Engineer: The target is a DUF211 domain-containing protein from a Candidatus Bathyarchaeota archaeon: MDIRIKRLVIDALKSRECSIIELSKDLCATSGTDEVNVVVTEVDAKTETIRITMLGGSINYEEVAKVVADHGATIKSIDEVNVYRLKAGLDNG

The starting nanobody is: QVQLVESGGGLVQAEGSLRLSCLVSGDTISGKSMGWYRQAPGKQREFVARILSVGAIIYADSVRGRFTISKDNSKKTLYLQMGSLQPEDTAVYYCRLLSGRSYWGQGTQVTVSS

How does it sit?

Analyst: All structures and outcomes here are computed, not measured. Numbering is sequential along each chain, with no antibody scheme.

The nanobody covers a mostly helical site. Its R50 forms salt bridges with target E22 and D26, while its R96 and framework Y37 also engage E22. CDR2 residues L52, A56 and I58 lie over target D26 and A29, and V54 meets target E63, K66 and V67. Binder S33, S53 and the G100 backbone hydrogen-bond to target D70, and CDR3 residue L98 rests against target D70 and H71.

Engineer: What does L98I do to the nanobody?

Analyst: It ranks lower. Isoleucine only grazes target D70 and loses H71, and the backbone hydrogen bonds from binder G31 and G100 disappear. Branching nearer the backbone may fit this spot poorly.

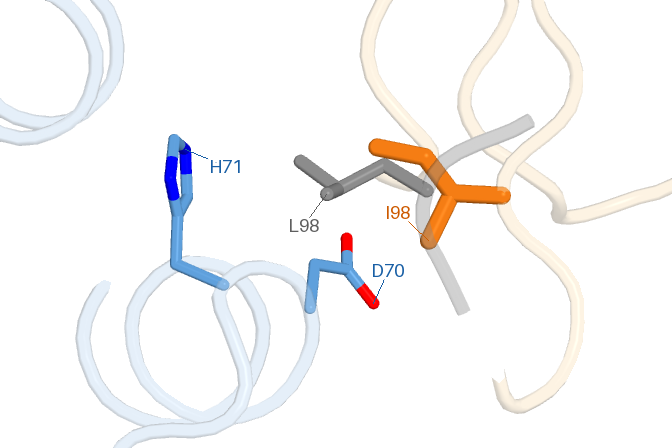
L98I beside target D70 and H71, with the old side chain gray, the new one orange and target residues blue. Here and below, any dashes link polar atoms that lie close in one sampled model; only those that persist from model to model count as bonds in the text.

Engineer: And L52E/I58T?

Analyst: That mutant comes out far behind, with no reliable placement on the target. Both original side chains lie against target D26, which glutamate could repel, but the two mutations' effects cannot be separated.

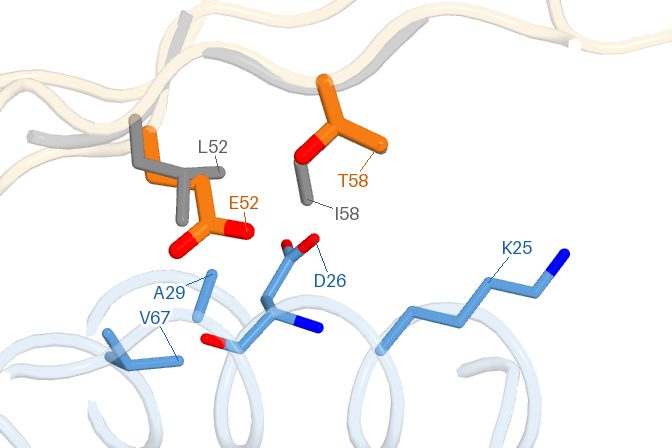
L52E/I58T laid onto the earlier pose, with target K25, D26, A29 and V67.

Engineer: What about G31S, in CDR1?

Analyst: It scores above the start and becomes the working design. The backbone hydrogen bond to target K66 is unchanged, so contacts do not explain the gain. Serine might steady the loop.

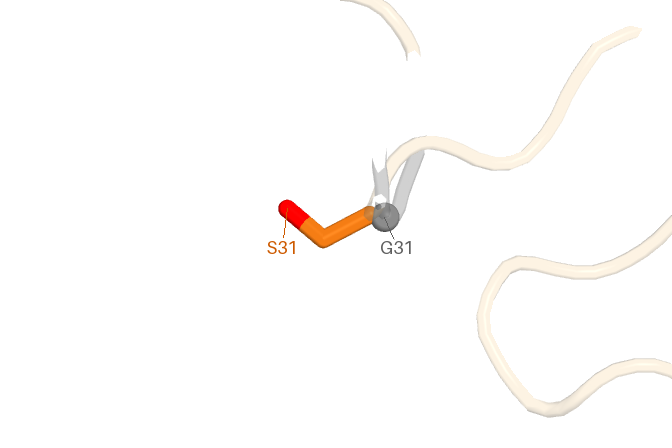
G31S, with no target residue close enough to draw.

Engineer: How does L52F fare?

Analyst: It ranks far below the working design. Leucine sits against target D26, whereas phenylalanine leaves the pose uncertain, perhaps because the ring lacks room.

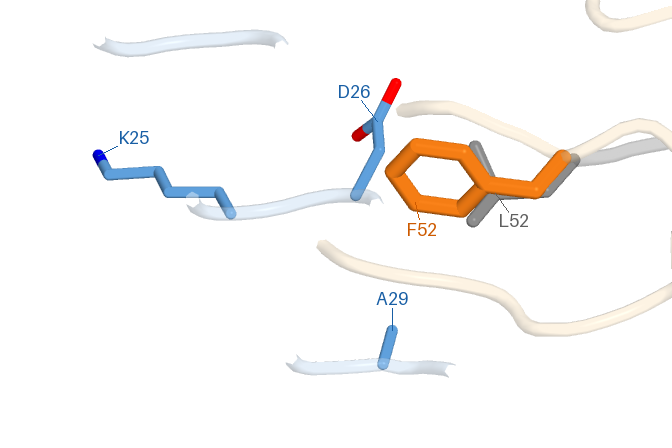
L52F laid onto the earlier pose, with target K25, D26 and A29.

Engineer: And S33K/S99K?

Analyst: The pair is computed to be strongly unfavorable. Binder K33 trades the hydrogen bond to target D70 for one to H71 and salt bridges with E22 and D26. Position 99 loses its faint contact with D70. Binder R50 also loses its bridge to E22, and S31 and G100 their backbone bonds, suggesting that the new interactions displace more useful ones.

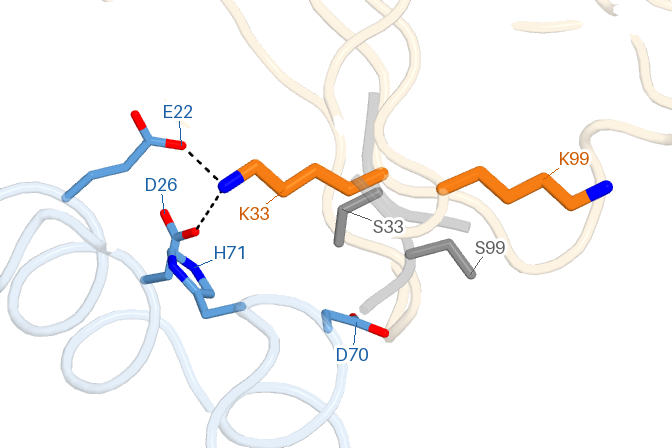
S33K/S99K with target E22, D26, D70 and H71.

Engineer: What happens with R50E?

Analyst: It comes out far behind in the prediction, without a dependable pose. Arginine bridges target E22 and D26, so a negative charge here probably replaces attraction with repulsion.

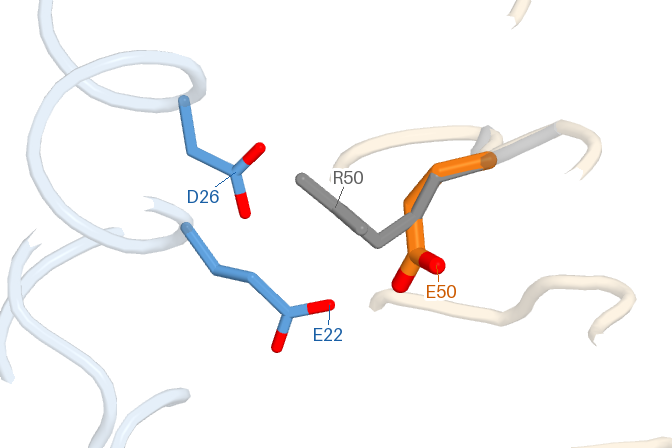
R50E laid onto the earlier pose, with target E22 and D26.

Engineer: And I58L/S99D?

Analyst: This mutant comes out ahead, and both mutations join G31S in the working design. Binder residue 58 shifts from target D26 and A29 to K25, whose long hydrocarbon stem can suit leucine. Binder D99 sits near target D70, which serine only brushed. Like charges ordinarily repel, so that contact does not explain the gain, and neither mutation can be credited alone.

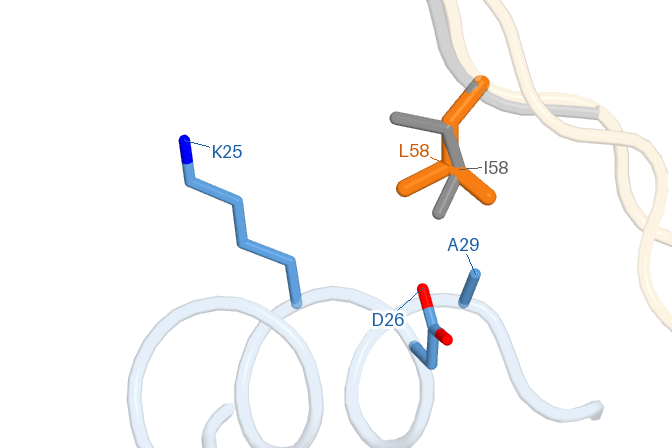
I58L with target K25, D26 and A29.

Engineer: What does S33T do?

Analyst: It ranks higher and is kept. Threonine preserves the hydrogen bond to target D70, and binder Y37 settles against target E22 as it does in the starting design. The extra methyl may help orient the hydroxyl.

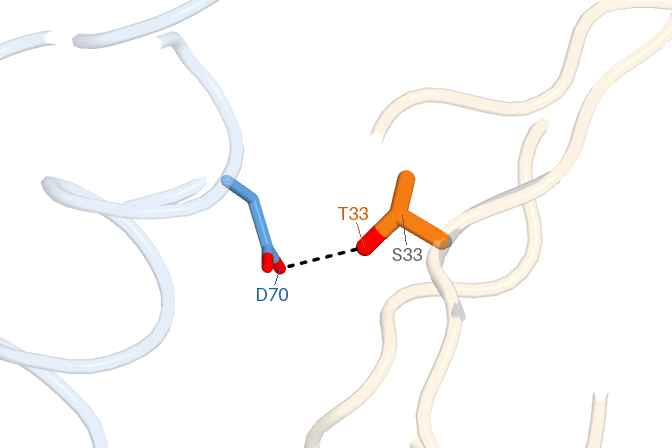
S33T with target D70.

Engineer: How about R50N?

Analyst: It scores below the working design. The salt bridges to target E22 and D26 give way to glancing contacts, and binder Y37 no longer rests on E22. Asparagine, shorter and neutral, seems a poor partner for these acids.

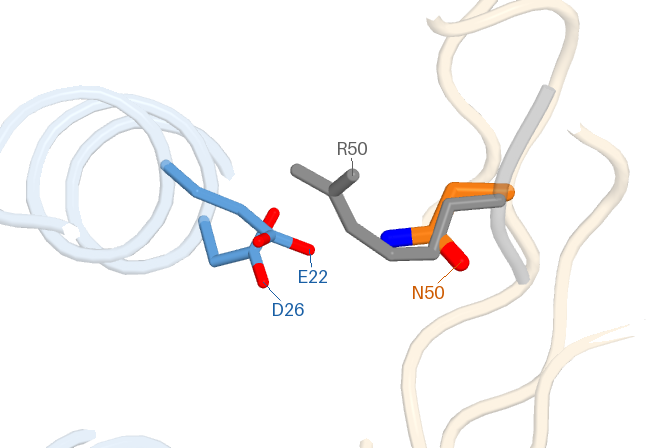
R50N with target E22 and D26.

Engineer: And T33V/R50V?

Analyst: That ranks far lower, and no trustworthy pose emerges. Valine can supply neither the hydrogen bond to target D70 nor the salt bridges to E22 and D26. Either loss could contribute.

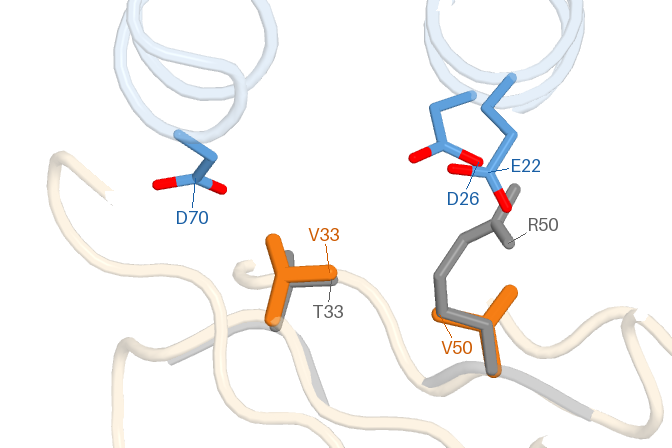
T33V/R50V laid onto the earlier pose, with target E22, D26 and D70.

Engineer: What about L52Y?

Analyst: It is computed to be strongly unfavorable. As with phenylalanine, leucine's fit against target D26 gives way to an uncertain pose, which suggests that aromatic bulk is unwelcome even with a hydroxyl.

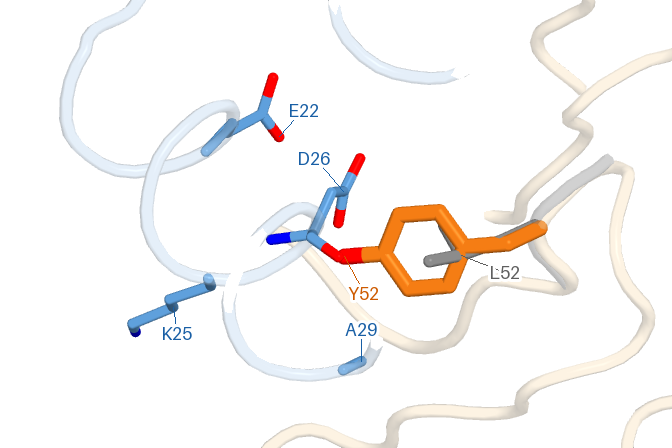
L52Y laid onto the earlier pose, with target E22, K25, D26 and A29.

Engineer: How does S53R fare?

Analyst: It comes out behind. Arginine keeps contact with target K66 and replaces the hydrogen bond to D70 with a salt bridge. However, binder S31 loses its bond to K66, and binder R50 and V54 lose packing against target E22 and V67 respectively. Accommodating the long side chain may cost more than the charge pair returns.

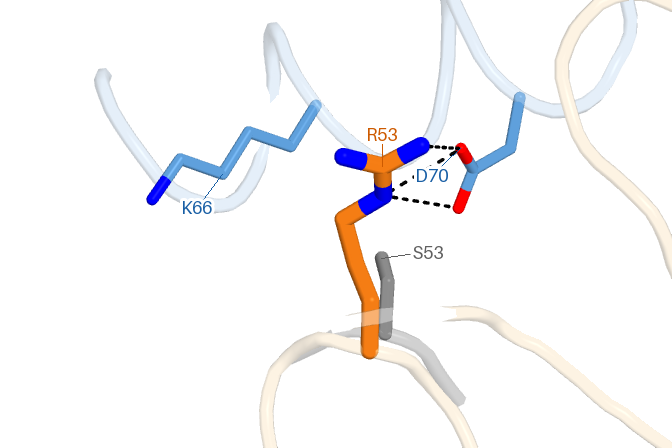
S53R with target K66 and D70.

Engineer: And T33S/L98V?

Analyst: The mutant scores far below the working design. Serine still hydrogen-bonds to target D70, but valine hardly reaches that residue and loses target H71. Undoing the favorable threonine and shortening the leucine may both matter.

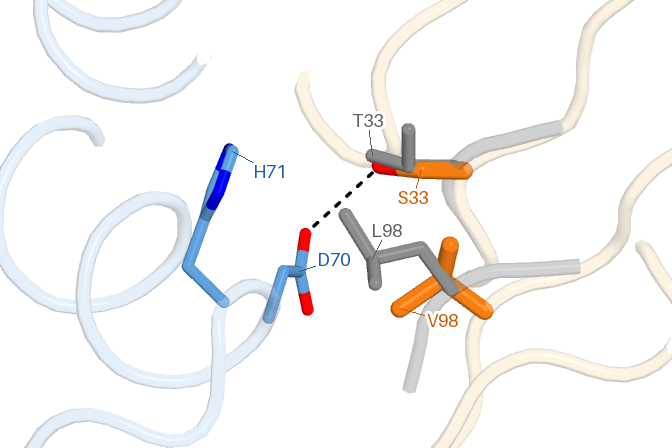
T33S/L98V with target D70 and H71.

Engineer: What does L98Q do?

Analyst: It ranks lower. Glutamine only skims target E22, D70 and H71, where leucine sits snugly on the latter two. Binder L58 also slips from target K25 to D26 and A29. A flexible polar chain apparently cannot reproduce leucine's fit.

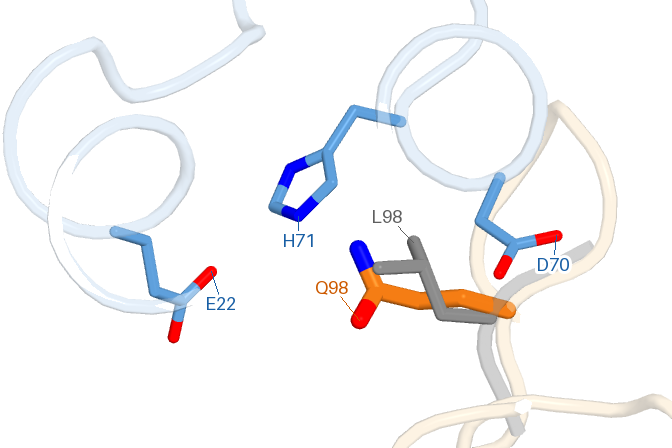
L98Q with target E22, D70 and H71.

Engineer: How about L52V/S53L?

Analyst: It comes out far behind in the prediction. Binder V52 keeps target D26 and adds A29. Binder L53 gives up the hydrogen bond to target D70 and spreads over E63, K66 and V67. Meanwhile, binder V54 loses E63 and S31 loses its bond to K66. The added nonpolar contact seems not to compensate, though each mutation's share is unknown.

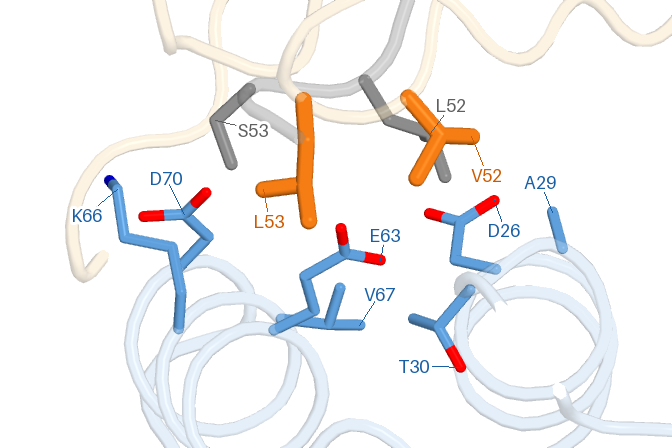
L52V/S53L with target D26, A29, T30, E63, K66, V67 and D70.

Engineer: And G100W, in CDR3?

Analyst: It ranks far lower. Tryptophan reaches target G72, but the backbone bond to target D70 moves from binder position 100 to 99, and binder L98 loses its packing on D70. The large ring probably rearranges the loop.

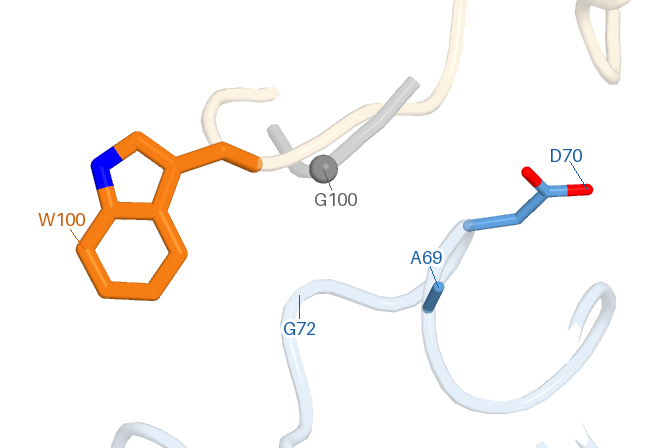
G100W with target A69, D70 and G72.

Engineer: What happens with R96N/D99Y?

Analyst: The pair is computed to be unfavorable. Asparagine loses the salt bridge to target E22, and binder R50 no longer lies against that residue. Tyrosine removes the like charge near target D70 but only brushes it and K66. The lost bridge is a plausible cause, though it is not isolated.

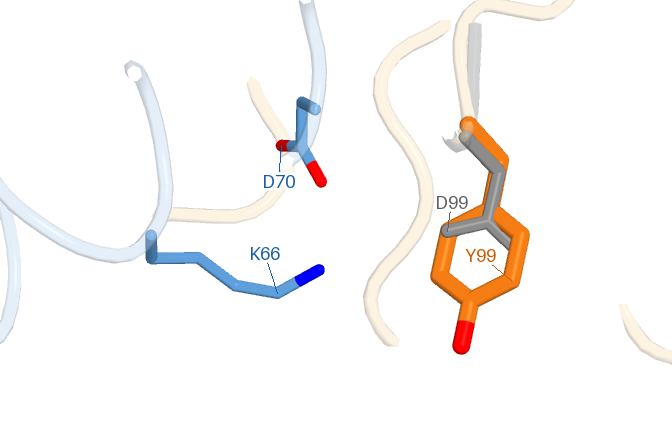
D99Y with target K66 and D70.

Engineer: And T33N/S53K?

Analyst: It scores far below the working design, with no convincing placement. Both original hydroxyls hydrogen-bond to target D70, and longer side chains may be unable to keep that geometry.

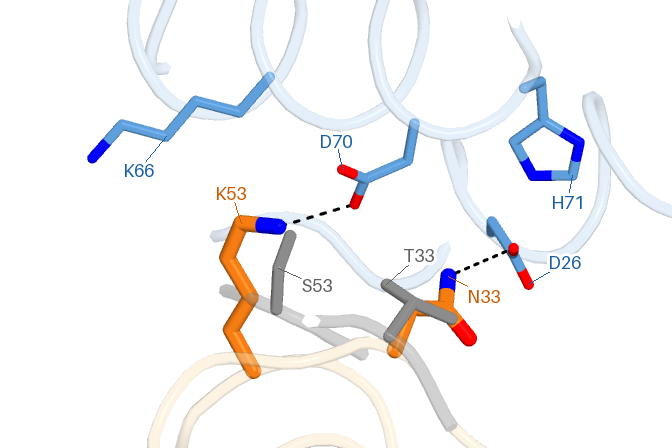
T33N/S53K laid onto the earlier pose, with target D26, K66, D70 and H71.

Engineer: Which design ranks highest overall?

Analyst: G31S/S33T/I58L/S99D ranks far above the start, with a confidently predicted interface: QVQLVESGGGLVQAEGSLRLSCLVSGDTISSKTMGWYRQAPGKQREFVARILSVGAILYADSVRGRFTISKDNSKKTLYLQMGSLQPEDTAVYYCRLLDGRSYWGQGTQVTVSS

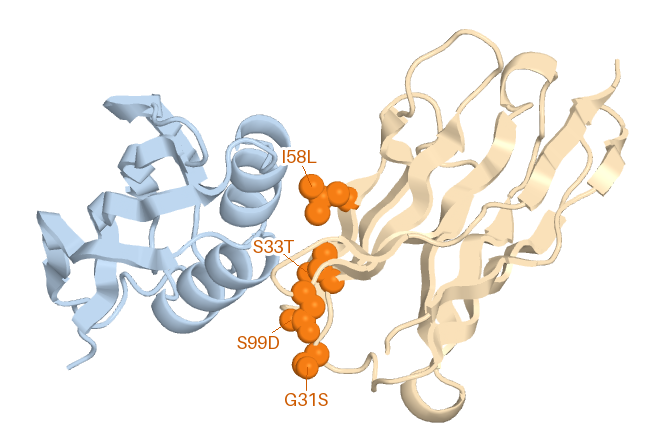
The final complex, with the target pale blue, the binder pale orange and side chains that differ from the start as orange spheres.

Engineer: What does this target want from a binder?

Analyst: The predictions favor two treatments of its acidic residues. Target E22 and D26 suit positive charge, supplied by binder R50 and probably aided by R96, with Y37 alongside. Target D70 suits small hydroxyl side chains, threonine at binder position 33 and serine at 53, plus the backbone of G100.

Around these, the predictions favor leucine at binder positions 52 and 98, serine at 31, and L58 with D99 as a pair. They disfavor removing the positive charge at 50, aromatics at 52, tryptophan at 100, longer side chains at 33 or 53, and beta-branched residues or glutamine at 98. Even a new salt bridge ranks lower here when existing hydrogen bonds and packing are lost with it.